A minibinder against a DUF427 domain protein

The site on this DUF427 domain-containing protein from Actinomycetota posed a mixed chemical problem. Aromatic rings and prolines lay among asparagines and acidic side chains, many on loops, so a binder had to cover nonpolar surface while satisfying the polar groups beside it. Every structure and binding effect described here came from computation, not measurement.

Target sequence: MSNTIELKTHEGLVKVLIGAVVIAESESAIQLLEGNLPACFYFPPGDVSSDLLTASTAVTHCPYKGNARYWHVTVDGVTHEDIVWAYDSPILSVSPIAGYMSFYNNRVQVVGLSK

Starting minibinder, 94 residues: SLPPMTEAELRAVFERVARELDFVMVSERPLVAEGDGLRLRVERMDQQGVTYYEVQLKEVGAGPGAPQYASSELRDVAEFLVEEAAERVRARRR

A model of the two together, with the target as the first chain:
């Protein structure tokens, strides 16, 4: 089986929050759409609050995107392990997300504004 | 046309795959099995009004992160477990 992956440049501001803390904010996020799954947002690394991140040693492989590396996020003294990832050398069909960071939807709130 | 696969049927497939890998079931919700320092996990997600299932294969102790596979179709999840996830475990053992 295979899933269709579509990438779209999102128009408008998208924020990622843990609690009340904004950990990413961008007008240049890329939406990754895969089948009928919810949109997954990928952020330029310059739009992510790097001072909240600590590099992880975790690495995983996705057959449709490539190898992901991870970060932890610390907010209000609580560390959320491995909830940020990026594909540095993604498979060609999704190459626009190279180096962009995404967030595990089950651990963050993603809010977007359409313009 | 075939009827949709049920969650009970997905569980049965997961348990069979875990048994074939000599992994021990450690949770039924989410479905988790562990062996050889690895954790295989299938979790139901409800996001943006969509129910879907994520498959993760990670070292024991690692937090959740990008899934290796996700689908809203239980049959596709079962096929991934049988055809891809199990083979990745076996490849690591070699």
């Amino acid at each position: 089986m295979s899933n269709t992956i579509e990438l779209k440049t999102h128009e408008g501001l998208v924020k990622v929050l843990i609690g009340a803390v904004v950990i990413a904010e961008s007008e240049s996020a890329i939406q990754l759409l895969e089948g009928n799954l919810p949109a997954c947002f990928y952020f330029p690394p310059g739009d992510v609050s790097s001072d909240l991140l600590t590099a992880s040693t975790a690495v995983t492989h996705c057959p449709y995107k490539g190898n992901a590396r991870y970060w932890h996020v610390t907010v209000d003294g609580v560390t959320h392990e491995d909830i940020v990832w990026a594909y540095d050398s993604p498979i060609l069909s999704v190459s626009p997300i190279a180096g962009y960071m995404s967030f595990y939807n089950n651990r963050v709130q993603v809010v977007g504004l359409s313009k | 046309s075939l009827p949709p696969m049920t969650e009970a049927e997905l569980r049965a497939v997961f348990e069979r795959v875990a048994r074939e890998l000599d992994f021990v079931m450690v949770s039924e919700r989410p479905l988790v099995a562990e062996g050889d320092g690895l954790r295989l996990r299938v979790e139901r997600m409800d996001q943006q009004g969509v129910t879907y299932y994520e498959v993760q294969l990670k070292e024991v102790g690692a937090g959740p992160g990008a899934p290796q596979y996700a689908s809203s179709e239980l049959r596709d999840v079962a096929e991934f477990l049988v055809e891809e996830a199990a083979e990745r475990v076996r490849a690591r053992r070699r």

In the starting model, the binder's Q48, V50 and Y52 gathered around target P38. Binder K58 formed a salt bridge with target D82, the loop after it reached target Y70, W85 and Y104, and F80 on the binder's second helix rested on target P63. Each round altered the best design so far, and replacements were carried forward only where noted.

Round 1 tried E79Q on the second helix, where the glutamate only grazed target M1. Computed binding was essentially unchanged, although the variant could not be placed with confidence. The charge seemed to matter little at this stage.

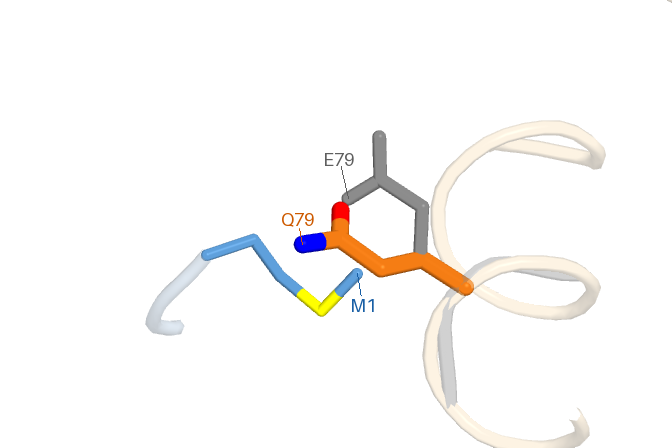
E79Q overlaid on the earlier pose near target M1, with the old side chain gray, the new one orange and target residues blue. Here and below, any dashes link polar atoms that lie close in one sampled model; a bond that most other predictions lack is treated as absent in the text.

Round 2 combined K58R/G65D. The lysine, on strand 4, lay against target T60 and paired with D82, while the loop glycine skimmed target Y70, D82, W85 and Y104. Computed binding went down, and no reliable pose emerged. An aspartate near target D82 might have been repelled, but the bulkier arginine could also have been responsible.

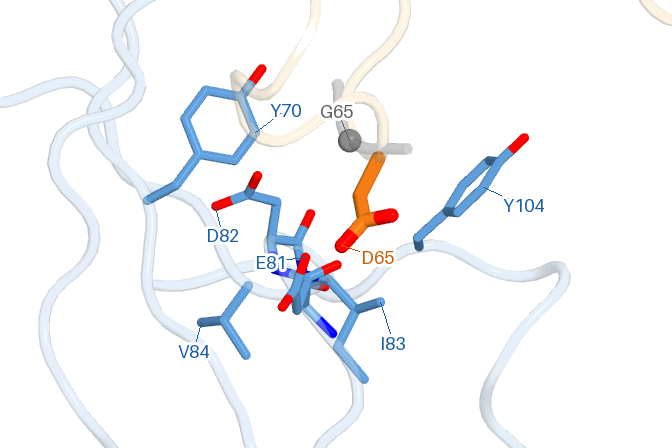
G65D overlaid on the earlier pose, among target Y70, E81, D82, I83 and Y104.

In round 3, A70F enlarged a strand 5 residue that had only brushed target N3 and L37. The replacement was computed to be unfavorable. The binding geometry became uncertain, perhaps because there was too little room for a ring.

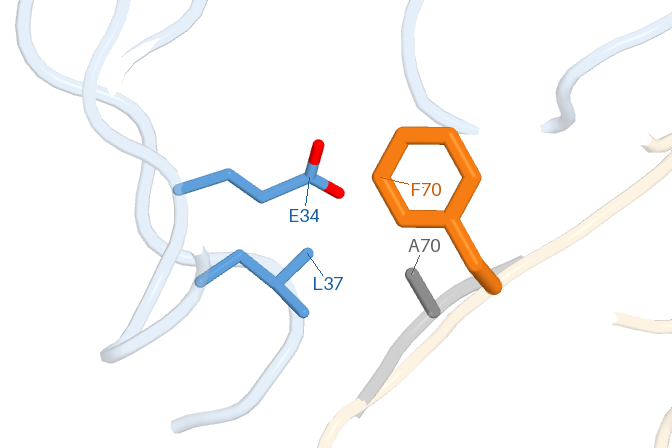
A70F beside target E34 and L37.

Round 4 introduced Q47R/Q56R on strands 3 and 4. Binder Q47 had made glancing contact with target P38, N105 and N106, and Q56 with target Y104. The modelled interface improved greatly, and both replacements were kept. R47 packed against target P38 and N105 and hydrogen-bonded to the backbone of A39, while R56 lay on target Y104. Arginine's reach and flat, hydrogen-donating tip plausibly suited both places, though neither replacement was tested alone.

The surroundings shifted too. Binder E43 gained a hydrogen bond to target N106, K58 reached target Y70, and G65 bonded backbone to backbone with target D82. Binder E54 and R88 lost their hydrogen bonds to target Y104 and H61, respectively.

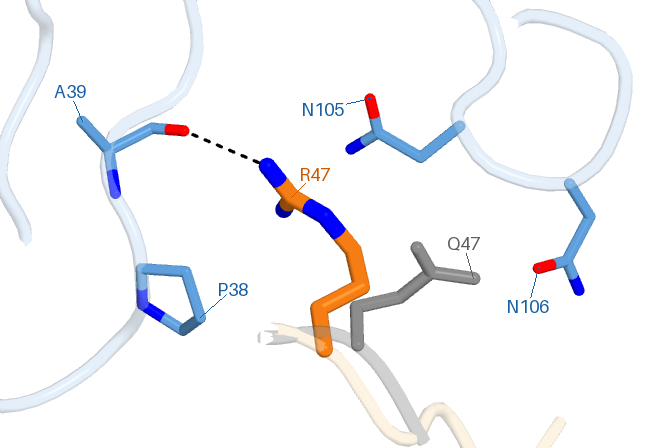
Q47R with target P38, A39, N105 and N106.

Round 5 paired Q48D/E79Y. The loop glutamine now only just reached target P38 and L113, and the glutamate had no persistent partner. Computed binding fell sharply, leaving no trustworthy pose. A carboxylate beside nonpolar residues may have been costly, but the tyrosine's effect could not be separated from it.

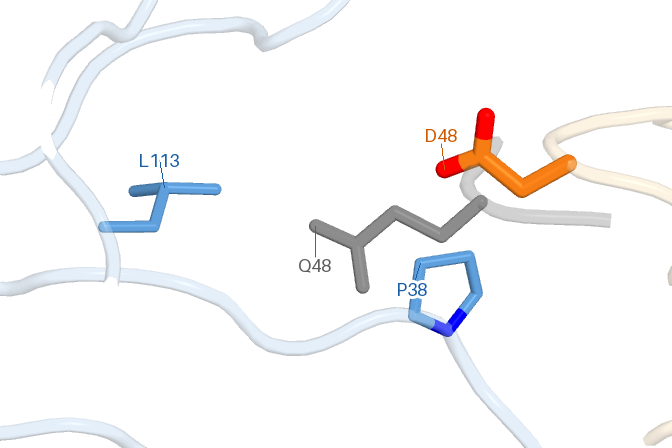
Q48D near target P38 and L113.

Round 6 made A66P, at a loop alanine that packed against target Y70 and W85 and hydrogen-bonded to Y70 through its backbone. This was computed to be strongly unfavorable, and the complex could not be modelled confidently. Proline lacks an amide hydrogen and restricts the backbone, either of which could have upset this close fit.

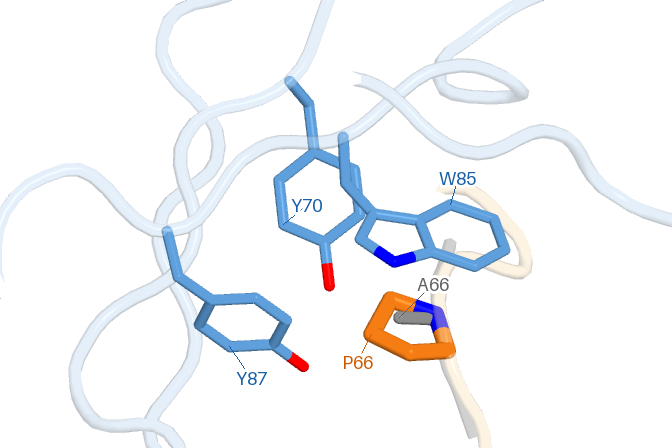
A66P with target Y70, W85 and Y87.

Round 7 brought E43D/Q68R. On strand 3, E43 hydrogen-bonded to target Y104 and N106; on strand 5, Q68 lightly touched the target stretch from T60 to Y64. The modelled interface deteriorated severely, with no dependable pose. Aspartate may have been too short to keep those bonds, or arginine too large for its space.

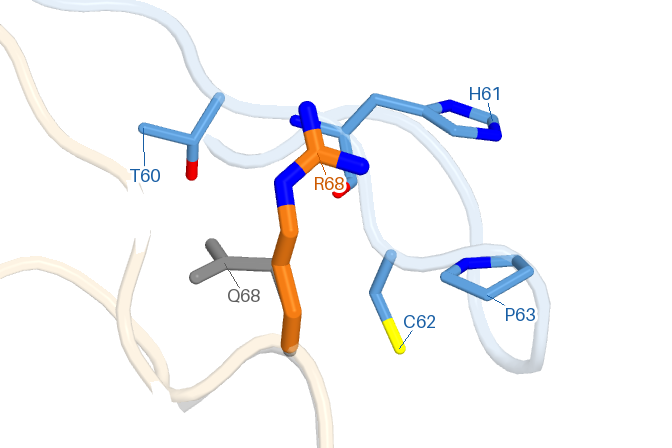
Q68R overlaid on the earlier pose, beside target T60, H61, C62 and P63.

Round 8 tested S72D/A86E. The loop serine hydrogen-bonded to target N36, and the helical alanine had no regular contact. Computed binding held about level. D72 preserved the bond to target N36 and E86 found no partner, so the added charges apparently offered little. Binder Y69 and D76 lost their packing on target Y64 and M1, respectively.

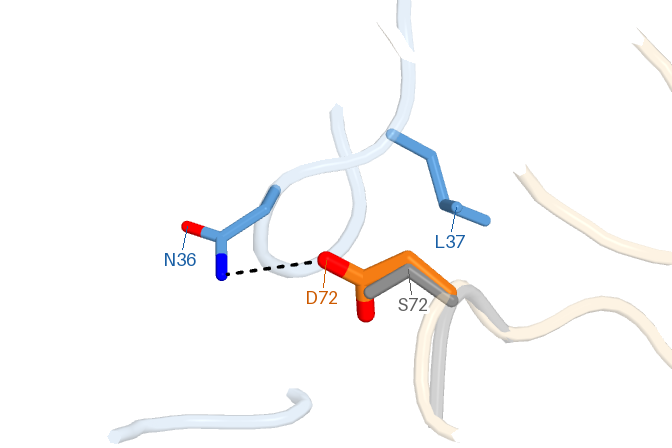
S72D beside target N36 and L37.

In round 9, A62R replaced a loop alanine at the fringe of target E81 and D82. Computed binding went up, and the arginine was retained. It hydrogen-bonded to target T57 and packed on target A58. Despite the nearby acids, the gain seemed to come from reaching additional surface, since no salt bridge appeared.

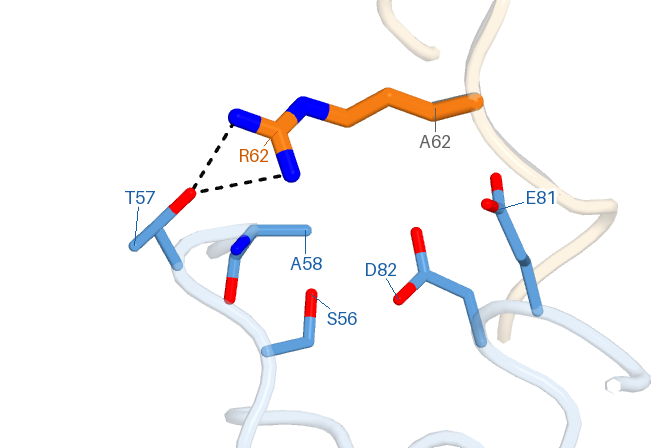
A62R with target S56, T57, A58, E81 and D82.

Round 10 tried L21M on the first helix, where leucine made no lasting contact with the target. The modelled interface was about as good as before. Methionine made none either, as might be expected of a conservative exchange away from the site.

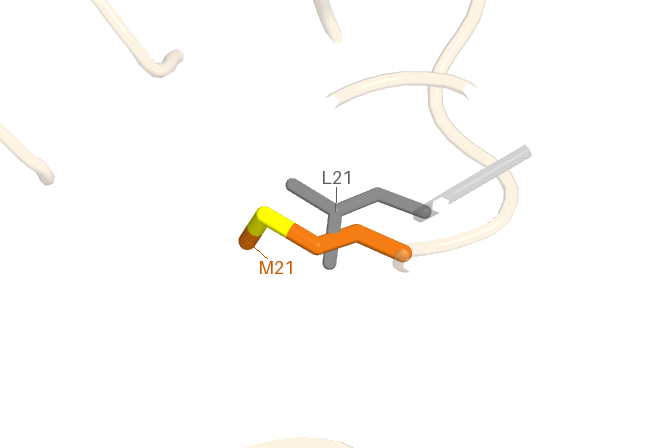
L21M, with no target residue close enough to be drawn.

Round 11 combined S72D/R88E. The serine bonded to target N36, while the arginine on the second helix no longer had a steady partner. The pair was computed to be favorable and joined the best design so far. D72 now lay against target L37, and E88 against target H61. The neutral result with S72D in round 8 pointed toward R88E, perhaps because a carboxylate suited the histidine, but the different backgrounds left that unproven.

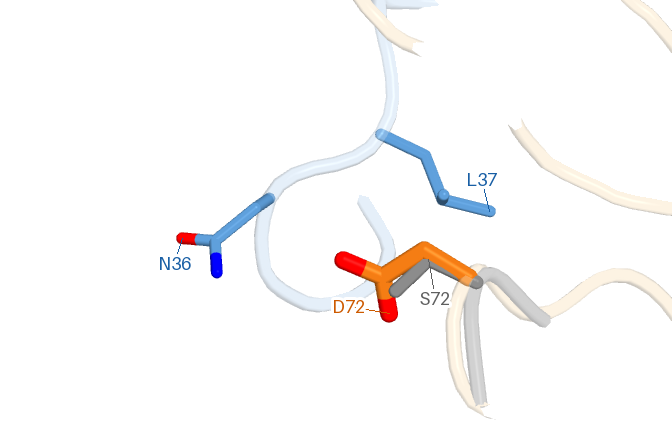
S72D with target N36 and L37.

Round 12 made R56M/P67I, where the arginine rested on target Y104 and the loop proline on target W85. Computed binding dropped steeply, and the binder's placement was uncertain. Both new side chains were hydrophobic, suggesting that greasiness alone could not substitute for arginine's charged plane, proline's rigid ring, or both.

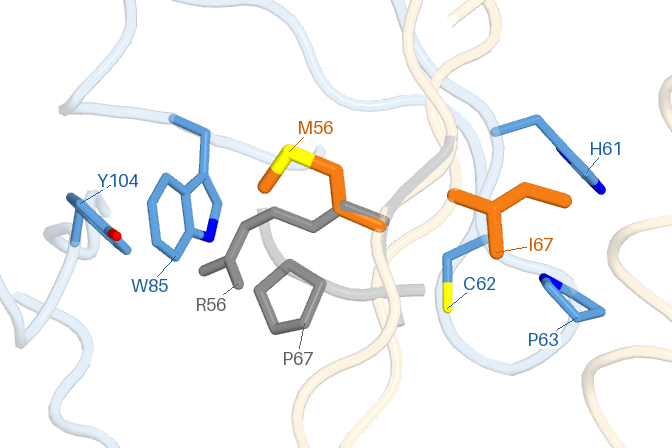
R56M and P67I overlaid on the earlier pose, near target H61, C62, P63, W85 and Y104.

Round 13 changed the second helix with E79I/E84M. By then both glutamates packed against target M1, and E79 also hydrogen-bonded to its backbone. The modelled interface deteriorated. Neither new residue held a contact, and binder E88 slipped off target H61. The target's chain end may have preferred polar neighbors, though round 1 argued against a strict need for charge at binder position 79.

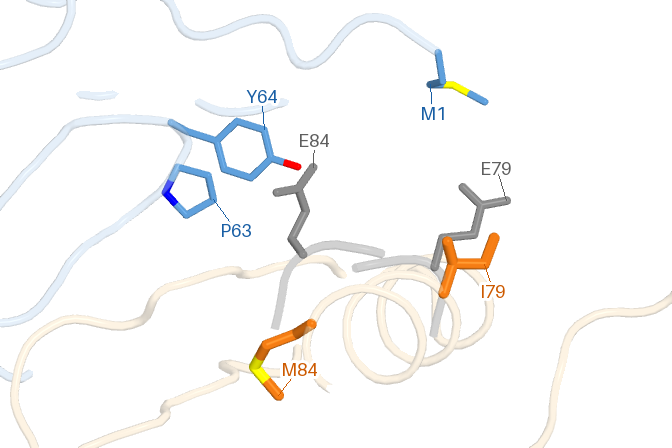
E79I and E84M near target M1, P63 and Y64.

Round 14 tried R47Q/G63S. The arginine engaged target P38, A39 and N105, and the loop glycine lay at the edge of target E81 and D82. Computed binding went down a long way. Q47 kept only faint contacts, and binder E43 lost its bonds to target Y104 and N106, while M45 left target N106. New hydrogen bonds from S63 to the backbone of target E81 and from R62 to target S56 did not compensate, nor did a salt bridge from R62 to target D82. R47 may have steadied its whole strand against the target, although G63S could have shared the blame.

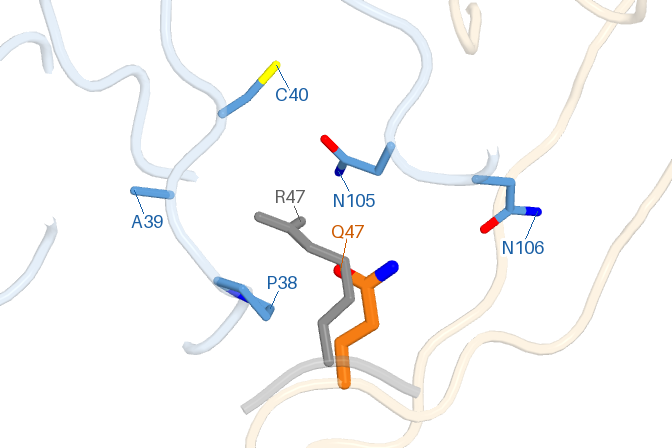
R47Q with target P38, A39, C40, N105 and N106.

Round 15 introduced A66I/D72F, at the alanine against target Y70 and W85 and the aspartate against target L37. The combination was computed to be highly unfavorable and gave no convincing pose. Together with A66P, it suggested a space that suited only a small residue at binder position 66, but the phenylalanine might also have interfered.

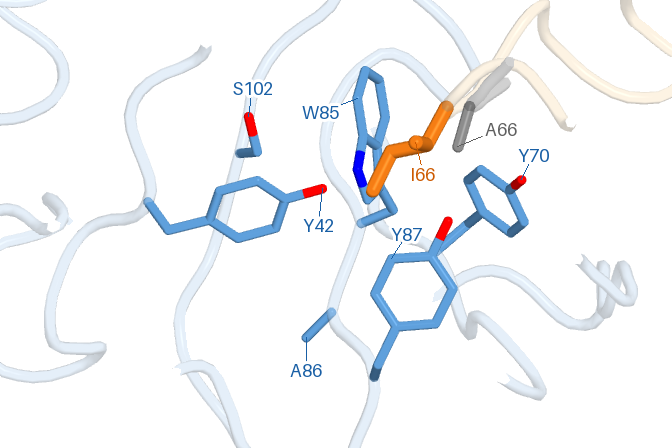
A66I overlaid on the earlier pose, among target Y42, Y70, W85 and Y87.

In round 16, Y69H replaced a strand 5 tyrosine that packed on target M1 and Y64 and hydrogen-bonded to the backbone of target S2. The modelled interface deteriorated badly, and the pose became unreliable. Histidine, smaller and more polar, probably could not provide both the packing and the reach.

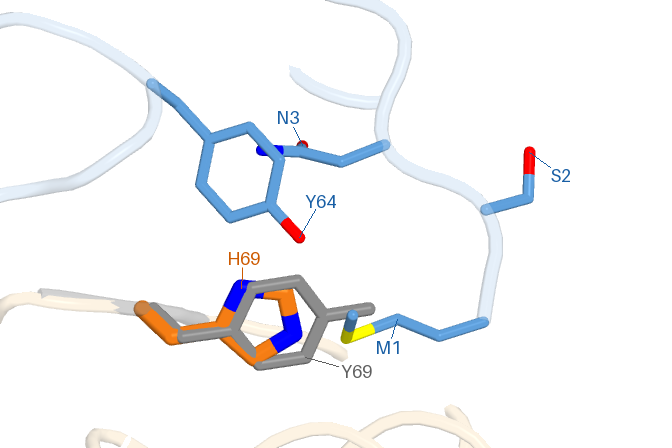
Y69H overlaid on the earlier pose, with target M1, S2, N3 and Y64.

Round 17 paired G61L/F80M. The loop glycine scarcely met target E81, whereas the phenylalanine lay against target M1, P63 and Y64. Computed binding fell heavily, without a well-defined complex. Methionine may have filled the ring's place poorly, or leucine may have strained a turn that needed glycine.

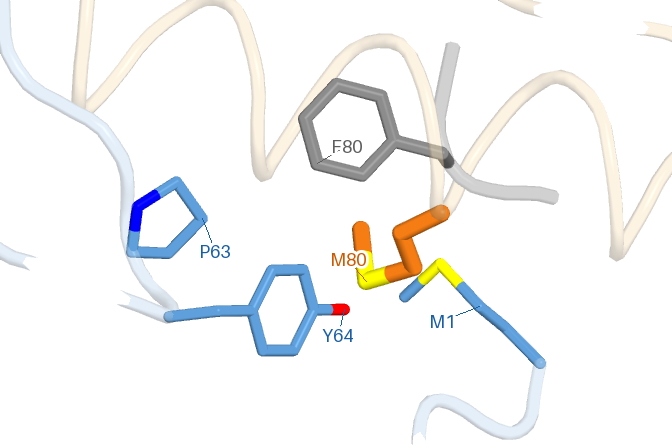
F80M overlaid on the earlier pose, with target M1, P63 and Y64.

Round 18 tested K58Y, at the lysine that packed on target T60, Y70 and D82 and formed the salt bridge with D82. This was computed to be unfavorable. Tyrosine merely brushed target T60. In the adjoining binder loop, G63 gained a backbone bond to target D82, but G65 lost its own, and P64 and A66 lost packing on target I83 and Y70, respectively. A slender cation seemed to help seat this loop, consistent with the decline under K58R/G65D.

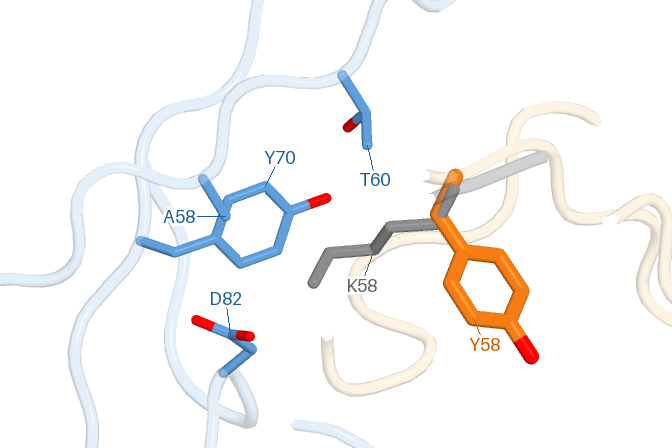
K58Y with target A58, T60, Y70 and D82.

Round 19 made P64D/F80Q. The loop proline sat on target I83 and Y104, and the phenylalanine on target M1, P63 and Y64. Computed binding went down markedly, and no pose could be trusted. Both replacements put polar groups where nonpolar rings had packed, and the aspartate also lay near target E81 and D82, so either could have caused the loss.

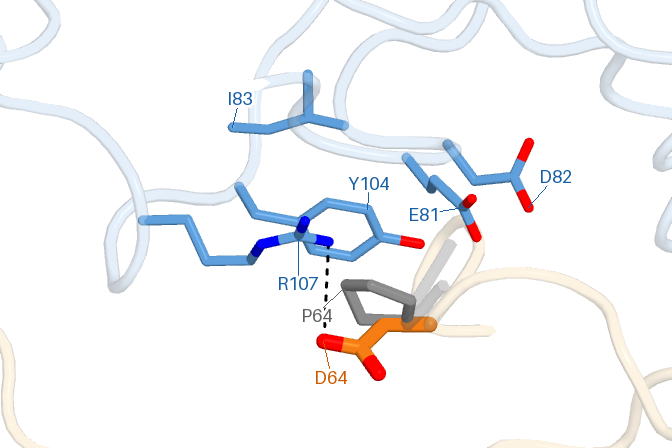
P64D overlaid on the earlier pose, near target E81, D82, I83, Y104 and R107.

The best design overall was the one from round 11, carrying Q47R/Q56R/A62R/S72D/R88E. Its computed binding was far above that of the start, and its interface was modelled with confidence.

Final sequence: SLPPMTEAELRAVFERVARELDFVMVSERPLVAEGDGLRLRVERMDRQGVTYYEVRLKEVGRGPGAPQYASDELRDVAEFLVEEAAEEVRARRR

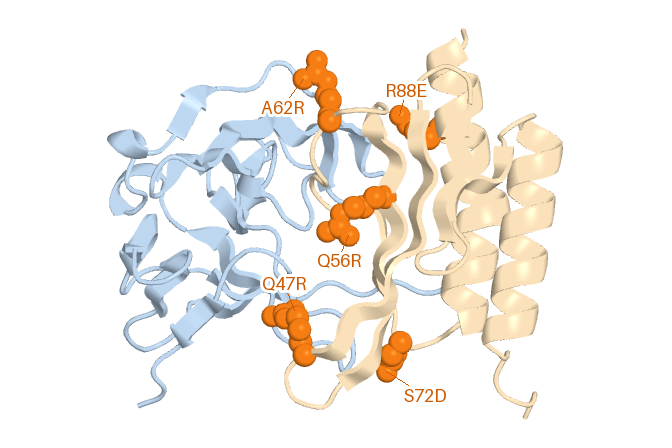
The final complex, with the target pale blue, the binder pale orange and side chains that differ from the start as orange spheres.

The predictions favored long, basic binder side chains at several points: R47 by target P38, A39 and N105, R56 on target Y104, K58 at target D82, and R62 reaching target T57 and A58. They favored keeping the binder's aromatic rings, with Y69 and F80 against target M1 and Y64, and Y52 against target L37 and P38. The compact binder loop of P64, G65, A66 and P67 fitted along target Y70, D82, I83, W85 and Y104, partly through backbone hydrogen bonds. Binder glutamates served at 43 by target Y104 and N106, at 79 and 84 by target M1, and at 88 by target H61.

The clearest things to avoid, each computed to be unfavorable on its own, were tyrosine at binder position 58, proline at 66, histidine at 69 and phenylalanine at 70. Paired replacements also cautioned, less conclusively, against adding acids or bulk to the compact loop and against giving up R47, R56 or F80.